The target is the crossover junction endodeoxyribonuclease RuvC from Caldanaerobacter subterraneus subsp. tengcongensis: MRVLGIDPGIATLGYGVVEYKNNKFSPIVYGAITTDAGVDKAFRLYTLYKGLEDIIKLYRPEIVAIEELFYNKNSKTVITIGEVRGISILAAVNSGVKVYEYTPLQVKQAVVGYGRAEKQQVQQMVKVLLNLDEIPKPDDVADALAVAICHCHSNNMLERLGYGR

The starting design is a minibinder of 64 residues: EEEEEEEEERRHERRYLYYLLRAVKESKTLSRSTKRAFLSEQLAQLREVDGDEGDYSEFEEAIQ

A model of the two together, with the target as the first chain:
Amino acid sequence: MRVLGIDPGIATLGYGVVEYKNNKFSPIVYGAITTDAGVDKAFRLYTLYKGLEDIIKLYRPEIVAIEELFYNKNSKTVITIGEVRGISILAAVNSGVKVYEYTPLQVKQAVVGYGRAEKQQVQQMVKVLLNLDEIPKPDDVADALAVAICHCHSNNMLERLGYGR
Amino acid sequence: EEEEEEEEERRHERRYLYYLLRAVKESKTLSRSTKRAFLSEQLAQLREVDGDEGDYSEFEEAIQ
Repeated sequence: MRVLGIDPGIATLGYGVVEYKNNKFSPIVYGAITTDAGVDKAFRLYTLYKGLEDIIKLYRPEIVAIEELFYNKNSKTVITIGEVRGISILAAVNSGVKVYEYTPLQVKQAVVGYGRAEKQQVQQMVKVLLNLDEIPKPDDVADALAVAICHCHSNNMLERLGYGR
Repeated sequence: EEEEEEEEERRHERRYLYYLLRAVKESKTLSRSTKRAFLSEQLAQLREVDGDEGDYSEFEEAIQ
């Protein structure tokens, strides 16, 4: 199965397309879509939307996986992340692709094997599992790949129980 | 029914944790200290899921 993972951010949106087959992960493509803080937010969101739409058209993921929005102390950052998540979900839905959401705890558990994992440990395991030469930069790219891996693990569980399609 | 589902979930998680442990152990790019850190935590998690039935010796030796 082929999964597009997204790490939403207005300045840097991380994306990664992972293929899971025969109990092996393979990277298909990964990178970041960046926008300038000097550009009006509406146009930055448009740029991110169009970039995601292009990625979905070109690489044809079956699923989009996004990390769940996590409440924190910085309410302004949460709102902007929510806006980026919104256009990301819309890009997937408009392209006929199902969206799944995962908590940070679920991602850590799936990628590293324990929920107390540090962010750096998640990134290192992404490198290991995808057999990359180095941890992808910026960090948002590694985080997006981690979410995709998380979905692949979760879907494989559901298929063994007879829930998956 | 529910007990069979829980047992299959446990078996699936056990197999996956084994896969993670092996991926770390066999990595050509992780330092020995980094491998030791991952394997120690992953093995603790595997023991919690598996109880005591697995053969963990290859991973315990890698931690040394």

The site on RuvC is largely helical. It offers a nonpolar surface formed by Phe25, Ala110, Val112, Met125, Val128 and Leu129, along with a stretch running from His153 to Tyr163. The binder lays its first helix across both regions, rests a loop on target Lys127 and Val128, and brings its second helix against target Val112, Tyr114 and their neighbors. All structures and outcomes described here are computed predictions, untested by experiment.

Round 1 makes two substitutions in the binder, Tyr19→Ile and Phe38→Thr, and predicted affinity is lower. In the first helix, Tyr19 lies against target Phe25 and Leu129, whereas isoleucine meets Asn23 instead. In the second helix, Phe38 nestles among target Val112, Gln121, Gln124 and Met125, a patch that threonine only grazes. Either loss of aromatic surface could explain the result, and the starting design stays.

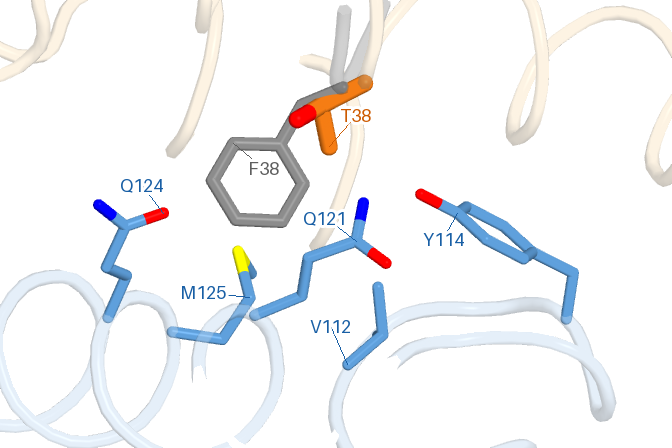
Phe38→Thr near target Val112, Gln121 and Met125, with the old side chain in gray, the new one in orange and target residues in blue. Dashes in these pictures mark polar contacts in a single prediction; only those that persist from model to model count as bonds in the text.

Round 2 pairs Leu20→Phe with Thr29→Tyr, giving a far poorer predicted binder. Leu20, in the first helix, sits against target Leu129, and Thr29, in the loop, against target Lys127. The variant cannot be placed reliably on RuvC, so its contacts are unknown. Both new side chains are larger, which makes crowding a possible cause.

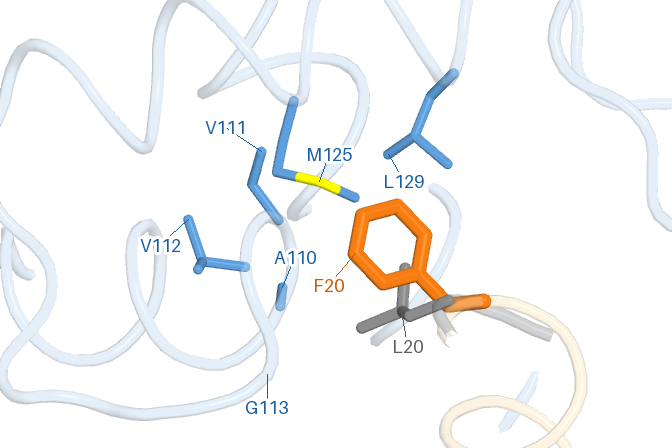
Leu20→Phe, overlaid on the earlier design's pose, near target Val111, Val112, Met125 and Leu129.

With Phe38→His and Gln42→Phe in round 3, computed binding goes down sharply. No dependable complex emerges, but the old contacts suggest what is at stake in the second helix. Histidine offers target Val112 and Met125 a smaller, more polar ring. Phenylalanine at position 42 cannot reproduce the hydrogen bond from glutamine to the backbone of target Val112.

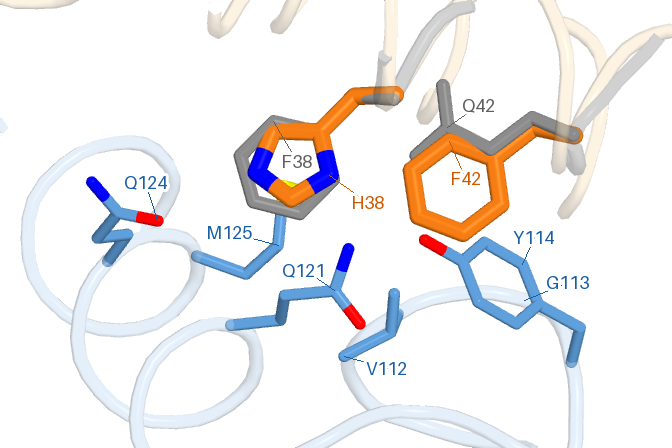
Phe38→His and Gln42→Phe, overlaid on the earlier design's pose, with target Val112, Tyr114, Gln124 and Met125.

Round 4 combines Glu13→Met with Phe38→His, and the modelled interface deteriorates. In the first helix, Glu13 forms a hydrogen bond to target His153, while methionine merely brushes Gln109. His38 stays against target Gln121 and Met125 and hydrogen bonds to Gln124, but lets go of Val112. Binder Glu9 also loses target Met157. The new polar contact apparently does not repay these losses.

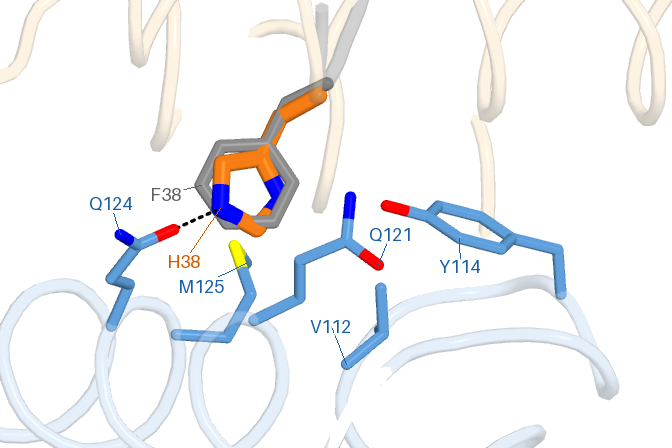
Phe38→His among target Val112, Gln121, Gln124 and Met125.

Round 5 brings Glu9→Leu and Ser27→Asp, and computed binding goes up. Leu9, in the first helix, meets the same target residues as the glutamate, Met157 and Leu161, but a hydrocarbon should suit these nonpolar partners better than a charge. In the loop, Asp27 settles against target Val128, which serine hardly reaches, and binder Thr29 gains a hydrogen bond to target Lys127. The two contributions cannot be separated, and both substitutions are carried forward in the best design so far.

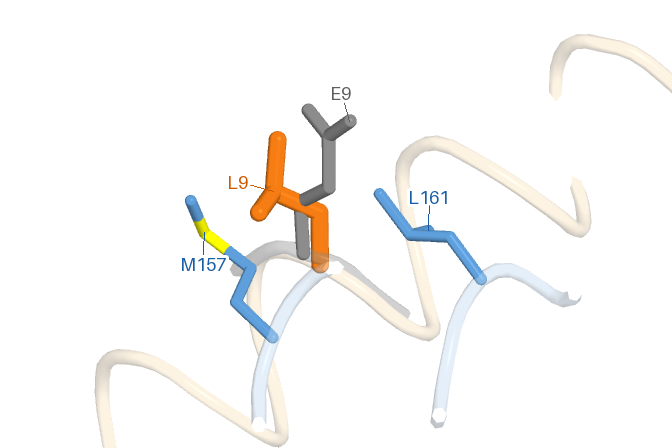
Glu9→Leu beside target Met157 and Leu161.

In round 6, Tyr16→His and Glu41→Gly leave predicted affinity about the same. His16, in the first helix, gives up tyrosine's contact with target Phe25 but keeps Ala110 and His153, including the hydrogen bond to the Ala110 backbone. Gly41, in the second helix, surrenders most of the contact with target Tyr114. New contacts from binder His12 to target His153 and from binder Leu20 to target Val111 may compensate. Neither substitution is kept.

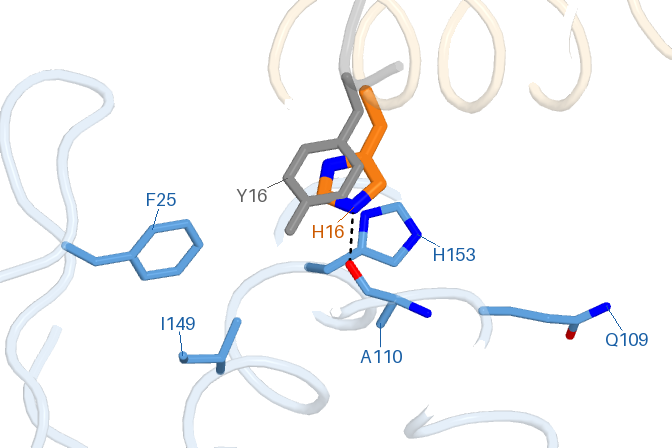
Tyr16→His with target Phe25, Ala110 and His153.

Leu17→Val and Glu41→Arg follow in round 7, and the modelled interface deteriorates severely. Leu17 reaches from the first helix to target Gly113, but the shorter valine finds no lasting partner. Arg41 lies against target Gln121 in place of Tyr114, and its positive charge may be unwelcome near target Arg116. Binder Leu30 loses target Val128, and although binder Leu20 picks up Val111, Val112 and Met125, that added packing does not rescue the variant.

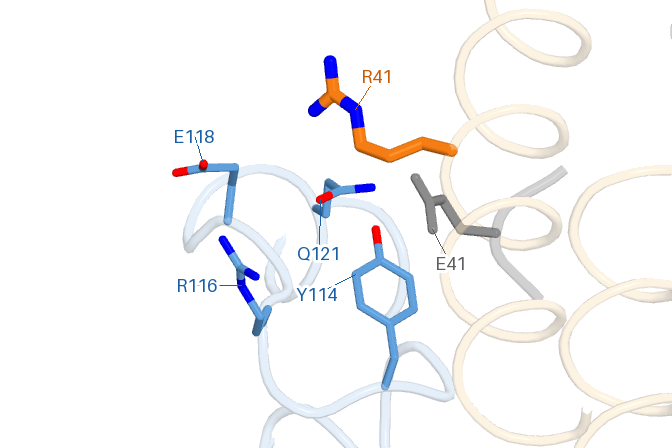
Glu41→Arg near target Tyr114, Arg116, Glu118 and Gln121.

Round 8 tries His12→Phe with Glu41→Gly, and computed binding is essentially unchanged. In the first helix, Phe12 retains histidine's contacts with target Asn156, Met157 and Arg160 and adds His153. Gly41 again only skims target Tyr114. A gain may be cancelling a loss, or both changes may be nearly neutral. The round 5 design remains the best so far.

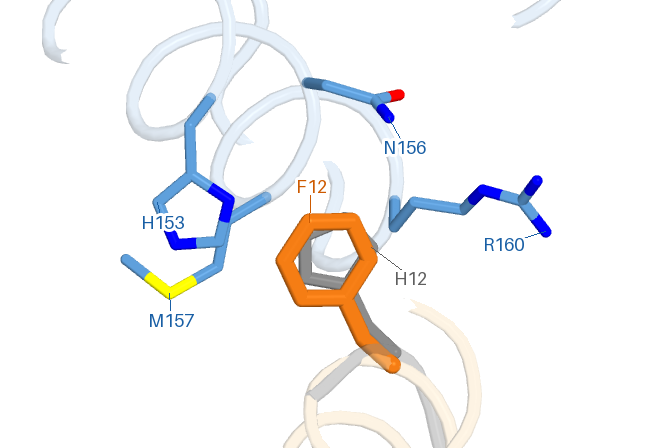
His12→Phe beside target His153, Asn156, Met157 and Arg160.

After Leu20→Val and Phe38→Ser in round 9, predicted affinity is much lower. The variant has no trustworthy bound arrangement to inspect. Valine shortens the side chain that reaches target Leu129, and serine removes the ring covering target Val112 and Met125, so a loss of nonpolar packing from both helices is a likely explanation.

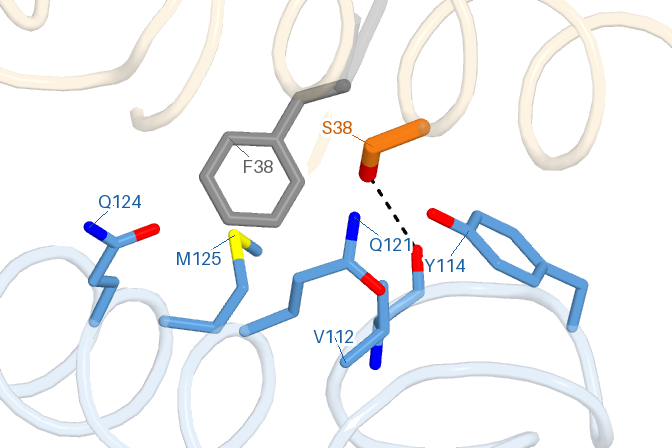
Phe38→Ser with target Val112, Gln121, Gln124 and Met125.

Round 10 introduces Tyr16→Met and Ala23→Met in the first helix, and computed binding goes down steeply. Methionine at position 16 lacks both the ring that meets target Phe25 and the hydroxyl that can bond to the Ala110 backbone. Ala23 lies at the edge of contact with target Val128 and Leu129, where a long side chain might not fit. The variant's placement is too uncertain to confirm either idea.

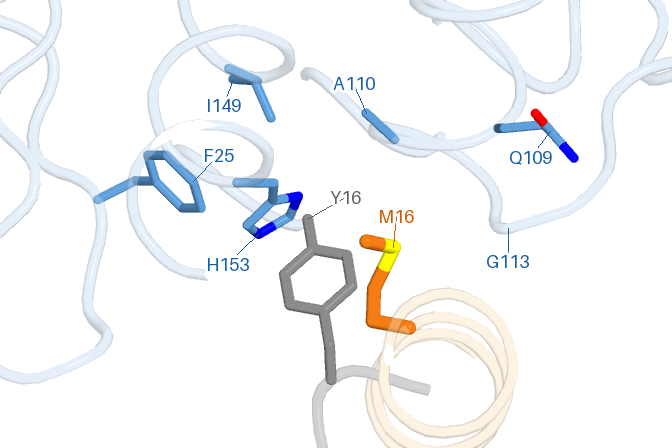
Tyr16→Met near target Phe25, Ala110, Ile149 and His153.

Glu13→Leu and Tyr16→Glu, in round 11, make a much poorer predicted binder. Glu13 has only a marginal contact with target His153 in the best design so far, whereas Tyr16 is lodged against Phe25, Ala110 and His153. A carboxylate would probably be costly in that largely nonpolar setting, though no reliable complex is available and the leucine may share the blame.

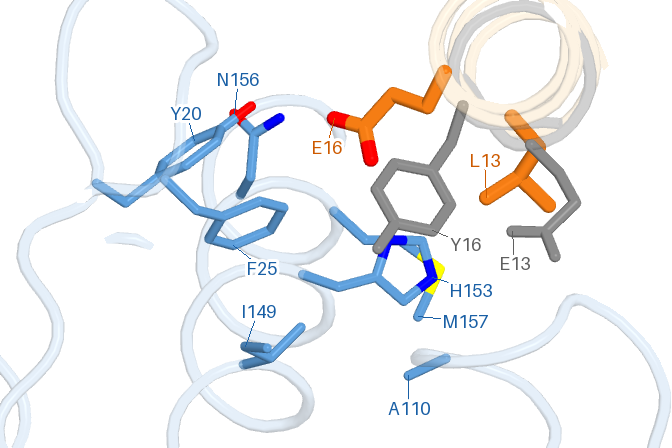
Tyr16→Glu and Glu13→Leu, overlaid on the earlier design's pose, with target Phe25, Ala110, His153 and Met157.

Round 12 makes Leu9→Phe and Gln45→Gly, and the modelled interface deteriorates greatly. Leu9 fits against target Met157 and Leu161, while Gln45, in the second helix, only brushes Gly113 and Tyr114. The new contacts cannot be established. A rigid ring may fit less well than leucine, and glycine may destabilize its helix.

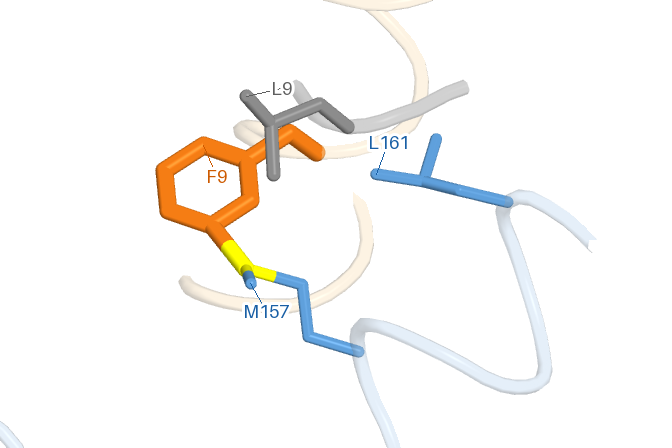
Leu9→Phe beside target Met157 and Leu161.

In round 13 the loop receives Asp27→Val and Thr29→Glu, and predicted affinity is far lower. These replace the residues that touch target Val128 and hydrogen bond to Lys127. Valine beside valine and glutamate beside lysine look complementary, yet the variant finds no convincing position on RuvC. The contacts do not explain this, although an altered loop shape is one possibility.

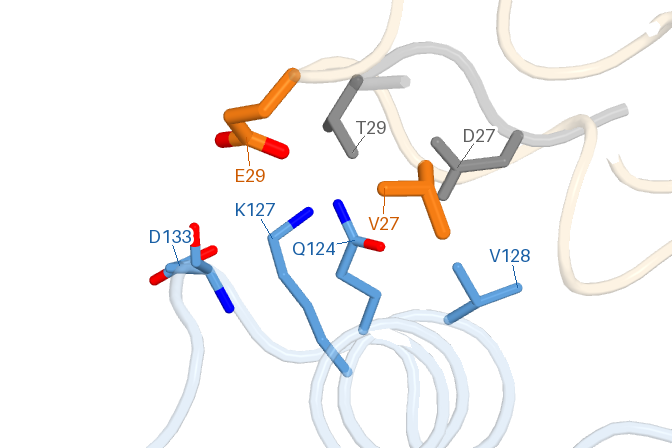
Thr29→Glu and Asp27→Val, overlaid on the earlier design's pose, near target Lys127, Val128 and Asp133.

Round 14 puts Glu8→Arg and Leu17→Lys into the first helix, and computed binding goes down by a wide margin. Glu8 rests on target Leu161, and Leu17 on Gly113. With the bound position unresolved, the reasons are conjecture: arginine may repel nearby target Arg160, and lysine brings a charge to where leucine covers the target backbone.

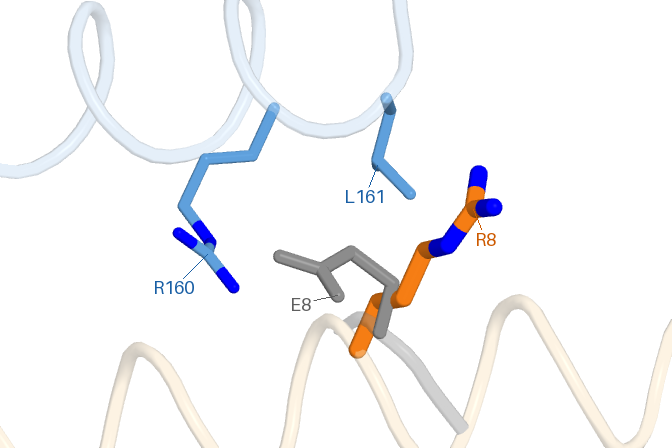
Glu8→Arg next to target Arg160 and Leu161.

With His12→Tyr and Tyr16→Ile in round 15, the modelled interface improves. Tyr12 keeps target Met157 and exchanges Asn156 and Arg160 for His153, Ser154 and Leu158. Ile16 holds target Ala110 and His153 without the former Phe25 contact or backbone hydrogen bond. Binder Glu8 gains target Met157 and a salt bridge to Arg160, and binder Tyr19 bonds to the backbone of target Asn23. In return, binder Glu5 loses its hydrogen bond to target Tyr163, and Leu9 leaves target Met157 and Leu161. Such scattered changes suggest that the first helix reseats, so the credit belongs to the pair. Both substitutions join the best design so far.

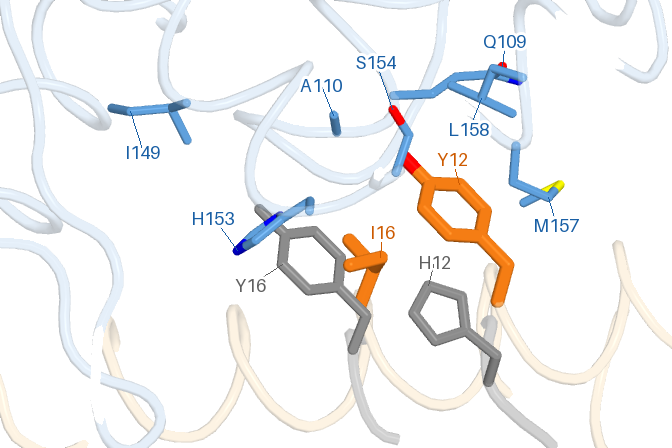
His12→Tyr and Tyr16→Ile with target Ala110, His153, Ser154, Met157 and Leu158.

Round 16 tests Tyr19→Phe and Ala37→Ser, and predicted affinity holds roughly level. Phe19 loses the hydrogen bond to the backbone of target Asn23 but still lies against Asn23, Phe25 and Leu129, and adds His153. This suggests that the ring matters more than its hydroxyl. In the second helix, position 37 trades a glancing contact with target Tyr114 for one with Gln121. Binder Glu8 loses target Met157. Neither substitution is adopted.

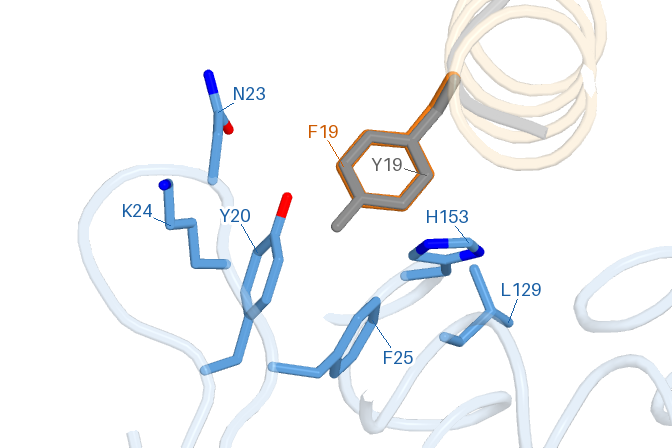
Tyr19→Phe among target Asn23, Phe25, Leu129 and His153.

The best design overall is that of round 15, which carries Glu9→Leu, His12→Tyr, Tyr16→Ile and Ser27→Asp. It has a confidently modelled interface and is a far better predicted binder than the starting design.

Its sequence is: EEEEEEEELRRYERRILYYLLRAVKEDKTLSRSTKRAFLSEQLAQLREVDGDEGDYSEFEEAIQ

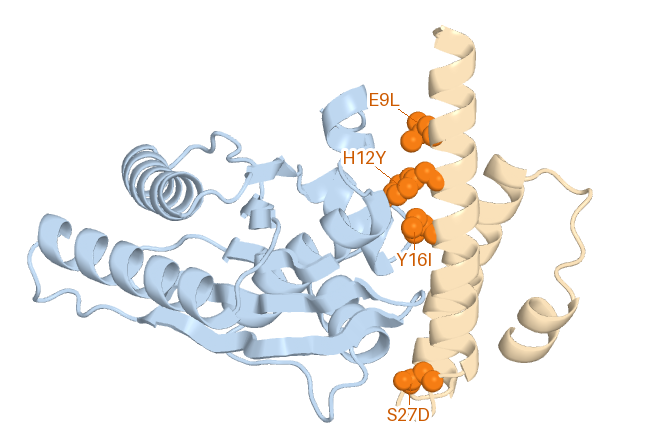
The whole final complex, with RuvC in pale blue, the binder in pale orange and the side chains that differ from the start as orange spheres.

Against this site, the predictions favor a first helix with a broad nonpolar face. Binder Tyr12 lies along target His153 to Leu158, paired with Ile16 on Ala110 and His153. Binder Leu17 covers target Gly113, an aromatic ring at position 19 meets Phe25 and Leu129, and Leu20 fits against Val111, Val112 and Leu129. In the second helix they favor Phe38 on target Val112 and Met125, with Gln42 bonding to the Val112 backbone. Every variant lacking Phe38 is a poorer predicted binder, although each also carries another substitution.

Around this core, the favored design places binder Glu8 and Glu41 opposite target Arg160 and Arg116, although glycine is tolerated at position 41 in the pairs tried. Its loop presents the short polar Asp27 and Thr29 to target Val128 and Lys127. Binder Leu9 arrives with Asp27 and ends up against target Tyr163. Since all the evidence comes from paired substitutions, the cautions are provisional: the predictions argue against shrinking the side chains at binder positions 17, 19, 20 and 38, adding bulk at 9, 20, 23 or 29, placing a charge at 16 or 17, and turning the acids at 8 or 41 into bases.